The target, a response regulator transcription factor from Actinomycetes or possibly one domain of it, had this sequence: MAITSGYRRDPGPTPVAGGIHPRSDAEALTERELDGLRLIGRGATNTEIGQELYISEGTVKTHVGRIFSKLGLRDRAAAVVFAFDHGLVRPES

The starting design, a 67-residue minibinder, had this sequence: SRERAKELVKHIARNFKDEETAESFAKFVLSMEDPELKKLFIKEFAKLAGEGNSFAKEFIKNFEKLA

Computed backbone of the complex, before any changes:
Amino acid sequence: MAITSGYRRDPGPTPVAGGIHPRSDAEALTERELDGLRLIGRGATNTEIGQELYISEGTVKTHVGRIFSKLGLRDRAAAVVFAFDHGLVRPES
Amino acid sequence: SRERAKELVKHIARNFKDEETAESFAKFVLSMEDPELKKLFIKEFAKLAGEGNSFAKEFIKNFEKLA
């Protein structure tokens, strides 16, 4: 079970195996958006995400905005915590 | 939990370099409602900053400015 401290706007649903579910009324993340969220959680900049996913920085910025909107996240820090909390980032040893 | 929070701080400090993200995390920690967890985040970032970690130094700088 992931850490769900006060960084979220509401207590969101419990994570399920194999996926991240948005807060109740939001659209699910596309596979592309989920890939972006994983990279955000790993510390990738928008430039690096664009390189990894073969898309422009402008497109990355749009995807990042959609990820934040769909998950109810206020900023990049919340997104990183969310990704870590939901097992999208493997622990560093 | 405390152990997962420590892991998160290490992950952040080791994988993030940019000042904007450091400011974002300072604001995130300031907004935390759990005072013990807030103190833990600050303590762990301060420890890494003392060890020379540049992201953690930026975090502390921003945290002190905003607090």

The site centered on a largely hydrophobic helical surface formed by the target's A77, V80, V81 and F84, bordered by its G41 to G43 stretch and by loops near both ends of its chain. From the binder's first helix, L8 lay against target V81 and F84, while R4 and H11 hydrogen-bonded to the backbones of target F84 and G41, respectively. Binder F16, in the following loop, met target R42, G43 and V80, and S24, F25 and F28 of the binder's second helix gathered around target A77. No binding was measured; every structure and outcome here is a computed prediction.

The first design changed L to R at position 8. With this mutation, the binder was predicted to bind the target far less avidly than the starting design. The leucine had rested against target V81 and F84, whereas the arginine variant could not be placed on the target with any confidence. A charged group is costly to bury between a valine and a phenylalanine, which probably explains the loss. The starting design remained the running best.

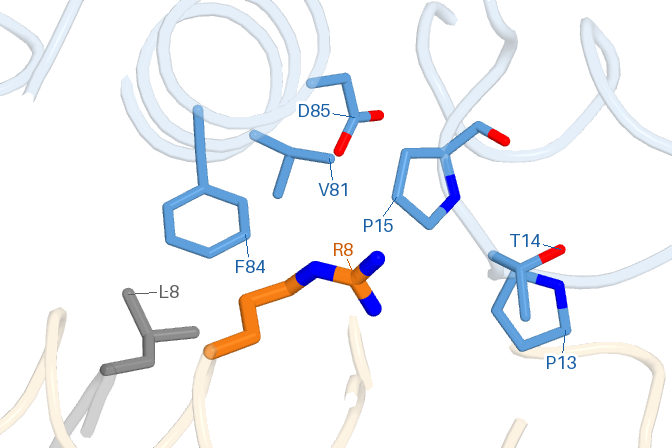
L to R at binder position 8, near target V81, F84 and D85, with the old side chain in gray, the new one in orange and target residues in blue. In every panel, a dashed line is a polar contact in that particular model; the text goes by what most predictions agree on, which may be fewer bonds.

The next design combined H to Y at position 11, F to M at position 25 and F to Y at position 28. Applied together, these yielded a tighter predicted binder, which became the running best. Binder Y11 kept the histidine's hydrogen bond to the target G41 backbone and its contacts with target F84 and V89, and also reached target P91. Binder M25 retained target A77 but gave up V80, while binder Y28 stayed on target A77 and V81 and exchanged Y7 for A78.

Nearby, binder I12 gained contact with target V80 and binder F16 with target G41, although binder N15 lost its hydrogen bond to target E92. Tyrosine offers both a broad ring and a hydrogen-bonding group, a plausible match for the edge of a hydrophobic patch, but no single mutation could be given the credit.

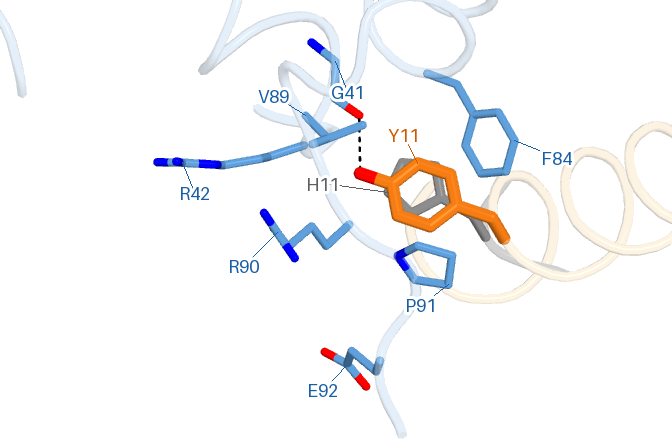
H to Y at binder position 11, with target G41, F84, V89 and P91.

Changing M to Y at position 25 seemed, in the prediction, to hurt binding, and M25 was kept. The methionine had contacted only target A77; the tyrosine added a hydrogen bond to that residue's backbone and reached target V80. However, the binder shifted on the target, its I12 losing V80 and its F16 losing G41 and R42. The rigid ring may have made room for itself at its neighbors' expense, so that a local gain cost the interface as a whole.

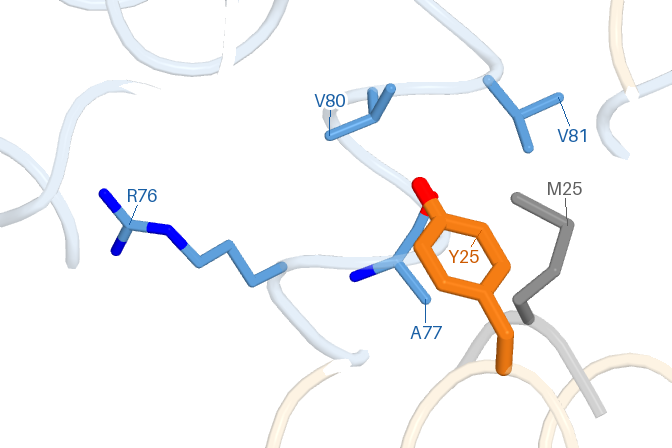
M to Y at binder position 25, with target R76, A77, V80 and V81.

When introduced into the binder's third helix, L to Y at position 48 improved predicted binding to the target. Neither residue made a lasting contact with the target, so the interface did not explain the gain, though an effect on the binder's own fold was possible. Y48 joined the running best.

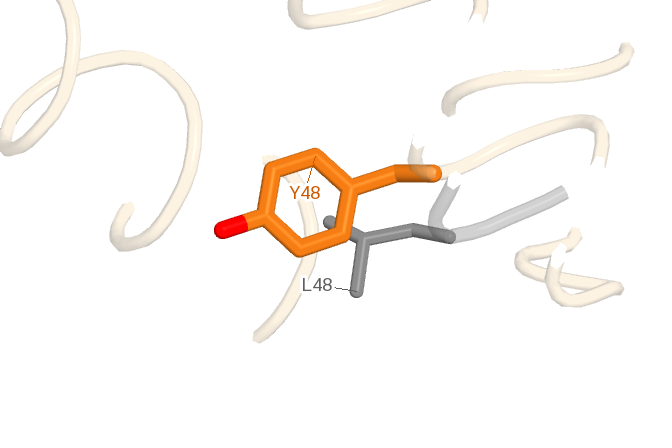
L to Y at binder position 48, with no target residue near enough to be drawn.

With N to L at position 15, the binder was expected to bind much less avidly. The asparagine, late in the first helix, had only grazed target R42, G43 and P91, and the leucine grazed R42 alone. The larger change was a shift of the binder, in which its F16 lost target G41 and R42 and its D18 lost target T45. Asparagine often supports the turn out of a helix, and here it may have helped position the adjoining loop. N15 stayed.

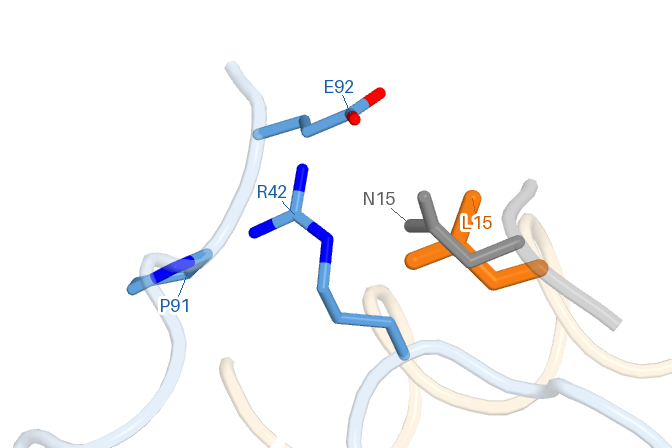
N to L at binder position 15, with target R42, P91 and E92.

Another design brought together F to I at position 16, M to F at position 25 and K to Q at position 57. The set yielded a far looser binder in the model and was dropped. Binder F16 had spanned target G41, R42, G43 and V80, of which isoleucine reached only G43 and V80. Binder F25 added target V80 and V81 to A77, while position 57, in the fourth helix, stayed off the target with either residue.

Binder Y11 picked up contact with target G41, but binder I12 lost target V80, as it had with tyrosine at position 25. Both the smaller loop residue and crowding by the new ring were plausible causes, and this design could not separate them.

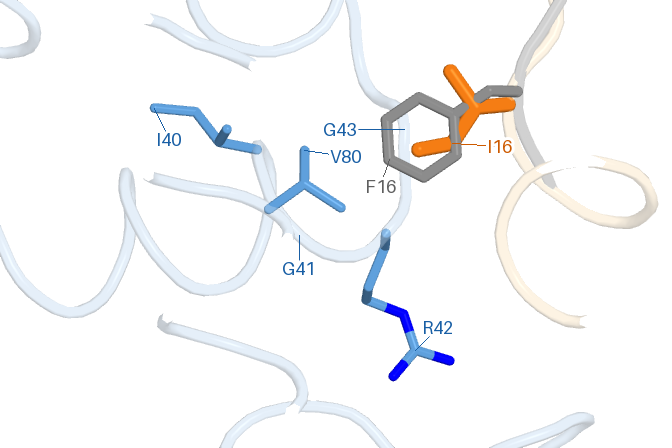
F to I at binder position 16, with target G41, R42, G43 and V80.

Changing A to Q at position 67, the binder's C-terminus, appeared to help predicted binding. Neither side chain engaged the target. Binder R4 did gain a contact with target I3, but nothing in the contacts showed how the terminal residue could have brought that about. Q67 was carried into the running best.

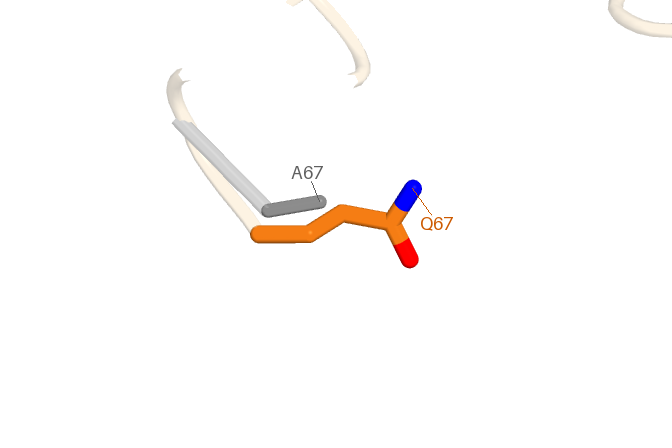
A to Q at binder position 67, with no target residue within drawing range.

Introduced on its own, F to I at position 16 impaired predicted binding, and the running best was unchanged. Isoleucine again kept target G43 and V80 while losing G41 and R42, and a new contact between binder Y11 and target R90 did not make up for it. Glycines leave the backbone exposed, and a flat aromatic ring can probably cover such a stretch better than a shorter, branched side chain, even an equally hydrophobic one.

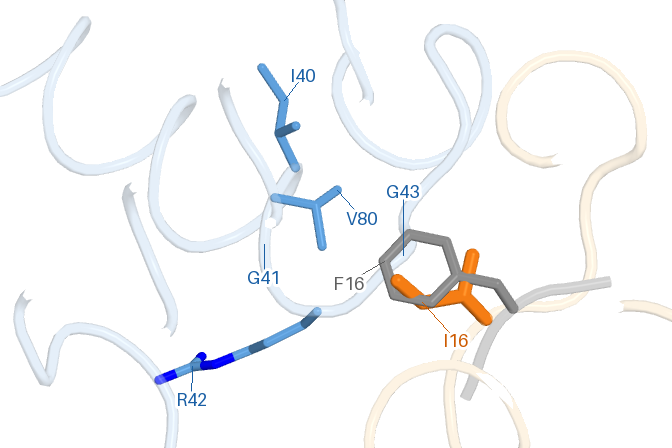
F to I at binder position 16, beside target I40, G41, R42, G43 and V80.

With F to V at position 16, the modelled binder held the target far less avidly. Of the phenylalanine's partners, valine kept only target G43, losing V80 as well as G41 and R42. From phenylalanine to isoleucine to valine, contact and predicted binding fell together, suggesting that this position needed reach and surface area. F16 was retained.

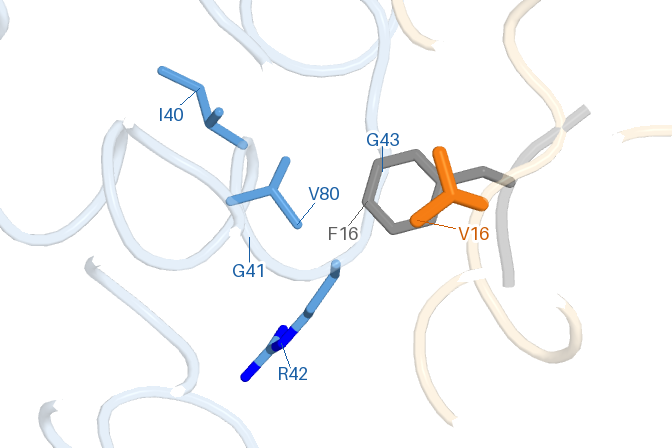
F to V at binder position 16, with target G41, R42, G43 and V80.

Applied to the second helix, S to G at position 31 yielded a binder predicted to be roughly equivalent to the running best. The serine had only brushed target Y7, and glycine made no persistent contact. So marginal an interaction apparently contributed little, and the mutation was not adopted.

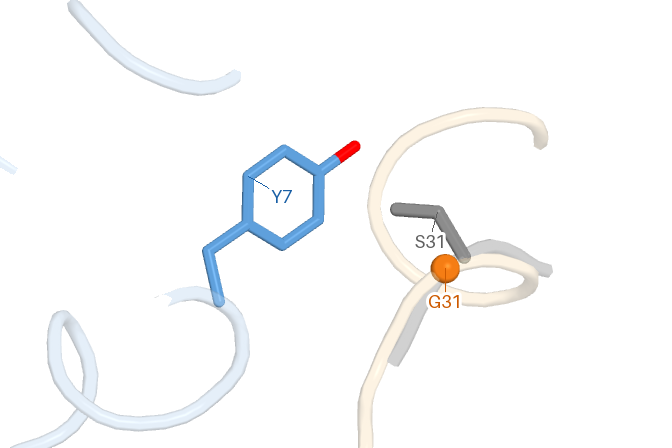
S to G at binder position 31, with target Y7.

Changing D to F at position 18 seemed to hurt predicted binding severely, so D18 stayed. Both residues lay against target T45, and the contacts therefore did not account for the drop. The aspartate may have stabilized the binder's loop leading into the second helix, or simply suited this polar rim better than a large hydrophobic ring.

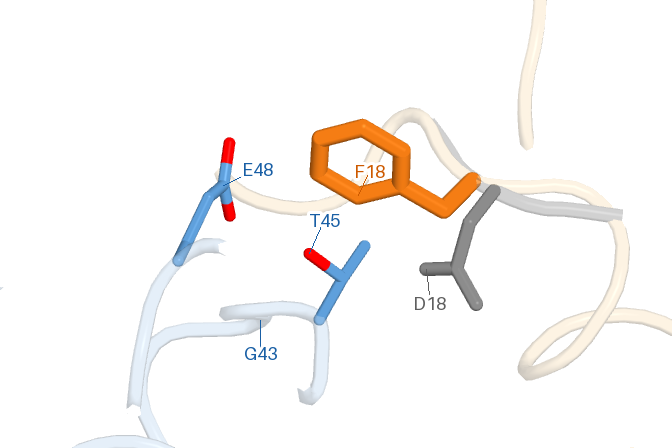
D to F at binder position 18, with target G43, T45 and E48.

When introduced together, Y to F at position 11, R to M at position 14 and F to W at position 41 impaired computed binding, and none was carried forward. Binder F11 kept the tyrosine's ring contacts and added target R90, but without a hydroxyl it lost the hydrogen bond to the target G41 backbone. Binder M14 gave up the arginine's faint contact with target E92 and S93. In the third helix, binder W41 left target I3, where the phenylalanine had rested, and only skimmed target V81; binder L8 also lost I3. The missing hydrogen bond was an attractive explanation, but it was not tested in isolation.

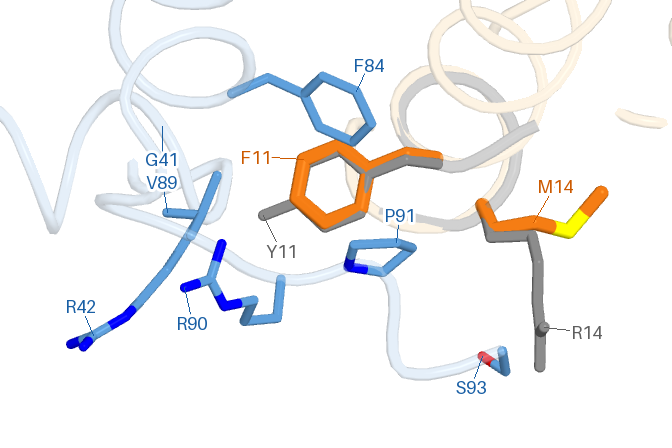
Y to F at binder position 11 and R to M at position 14, with target G41, F84, V89, R90, P91 and S93.

With I to L at position 12, the binder was expected to bind less avidly. Isoleucine had sat against target V80, which leucine scarcely reached, and binder L8 lost target V81. New contacts of binder Y11 with target R90 and binder S24 with target A77 did not compensate. Since the two residues are isomers, shape was the likely issue, with branching close to the backbone fitting V80 better. I12 was kept.

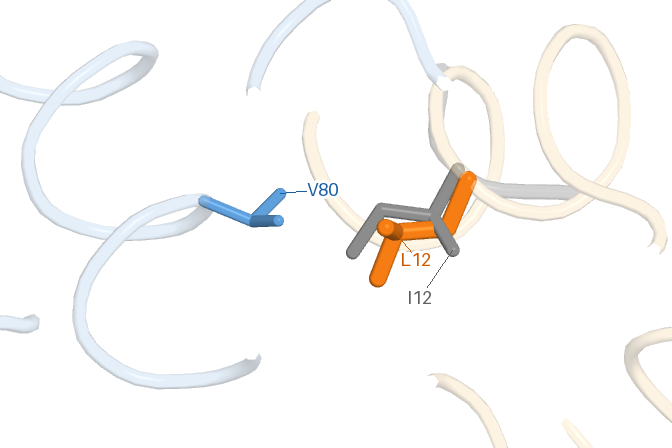
I to L at binder position 12, with target V80.

A further design combined L to I at position 8, R to M at position 14 and S to P at position 24. These yielded a much looser predicted binder, leaving the running best in place. Binder I8 held target V81 and F84 but lost I3, and binder M14 again fell out of reach of target E92 and S93. Binder P24 lost the serine's hydrogen bond to the target A77 backbone and made only glancing contact there. Binder E7 and Y11 gained contacts with target F84 and R90, respectively. Proline cannot donate a hydrogen bond and tends to distort a helix, which made it a suspect, although its share of the loss was unknown.

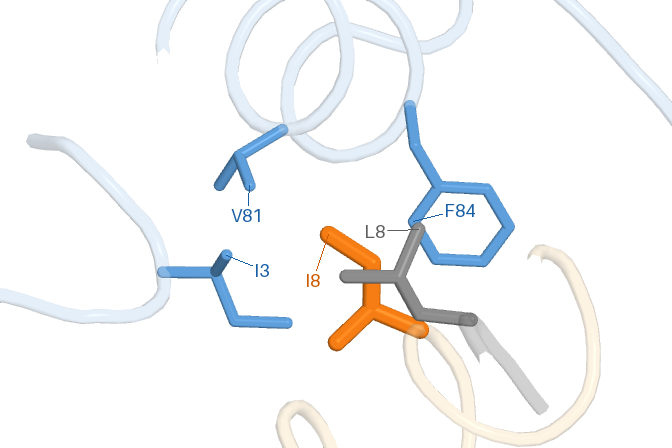
L to I at binder position 8, with target I3, V81 and F84.

Changing S to F at position 24 appeared to hurt binding in the model, and S24 stayed. The ring lay against target D75 and A77, but the hydrogen bond to the A77 backbone disappeared, as did the contact between binder R4 and target I3. As with proline, the side chain lacked a donor, suggesting that a small polar residue served this spot better than added hydrophobic surface.

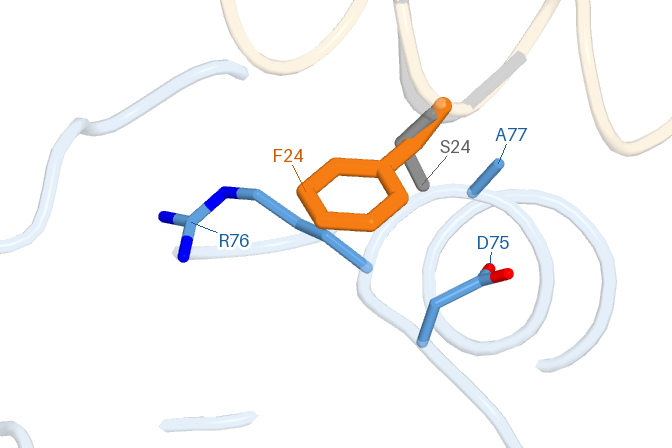
S to F at binder position 24, with target D75, R76 and A77.

When introduced into the binder, F to M at position 41 had essentially no effect on predicted binding. Methionine only brushed target I3, against which phenylalanine had rested, so that particular contact was probably dispensable. The running best kept F41.

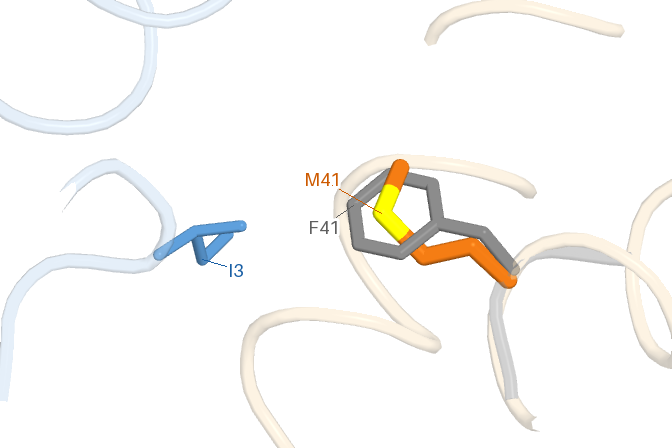
F to M at binder position 41, with target I3.

The best design overall carried H to Y at position 11, F to M at position 25, F to Y at position 28, L to Y at position 48 and A to Q at position 67. It was predicted to bind far better than the starting design, with a confidently modelled interface, and had this sequence: SRERAKELVKYIARNFKDEETAESMAKYVLSMEDPELKKLFIKEFAKYAGEGNSFAKEFIKNFEKLQ

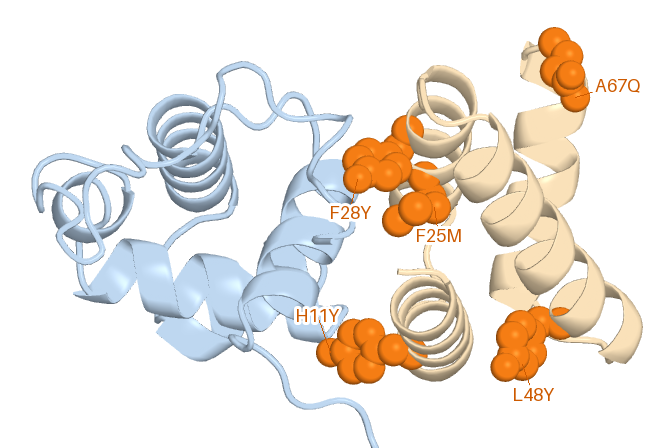
The whole final complex, with the target in pale blue, the binder in pale orange and the side chains that differ from the start as orange spheres.

Taken together, the predictions favored a closely fitted hydrophobic center: leucine at binder position 8 against target V81 and F84, isoleucine at 12 against target V80, and phenylalanine at 16 across target G41 to G43. Around it they favored side chains able to hydrogen-bond to the target's backbone, with Y11 reaching target G41 and S24 reaching target A77; binder R4 made a similar bond to target F84 but was never varied. Binder Y11, M25 and Y28 were favored as a set, the latter two lying on target A77. Binder Y48 and Q67 helped for reasons the contacts did not reveal, whereas positions 31 and 41 tolerated glycine and methionine, respectively.

The predictions argued against arginine at binder position 8, leucine at 12, smaller branched residues at 16, phenylalanine at 24 and tyrosine at 25. They also favored keeping the binder's N15 and D18 polar, since a hydrophobic replacement for either carried a large predicted penalty despite their modest contact with the target.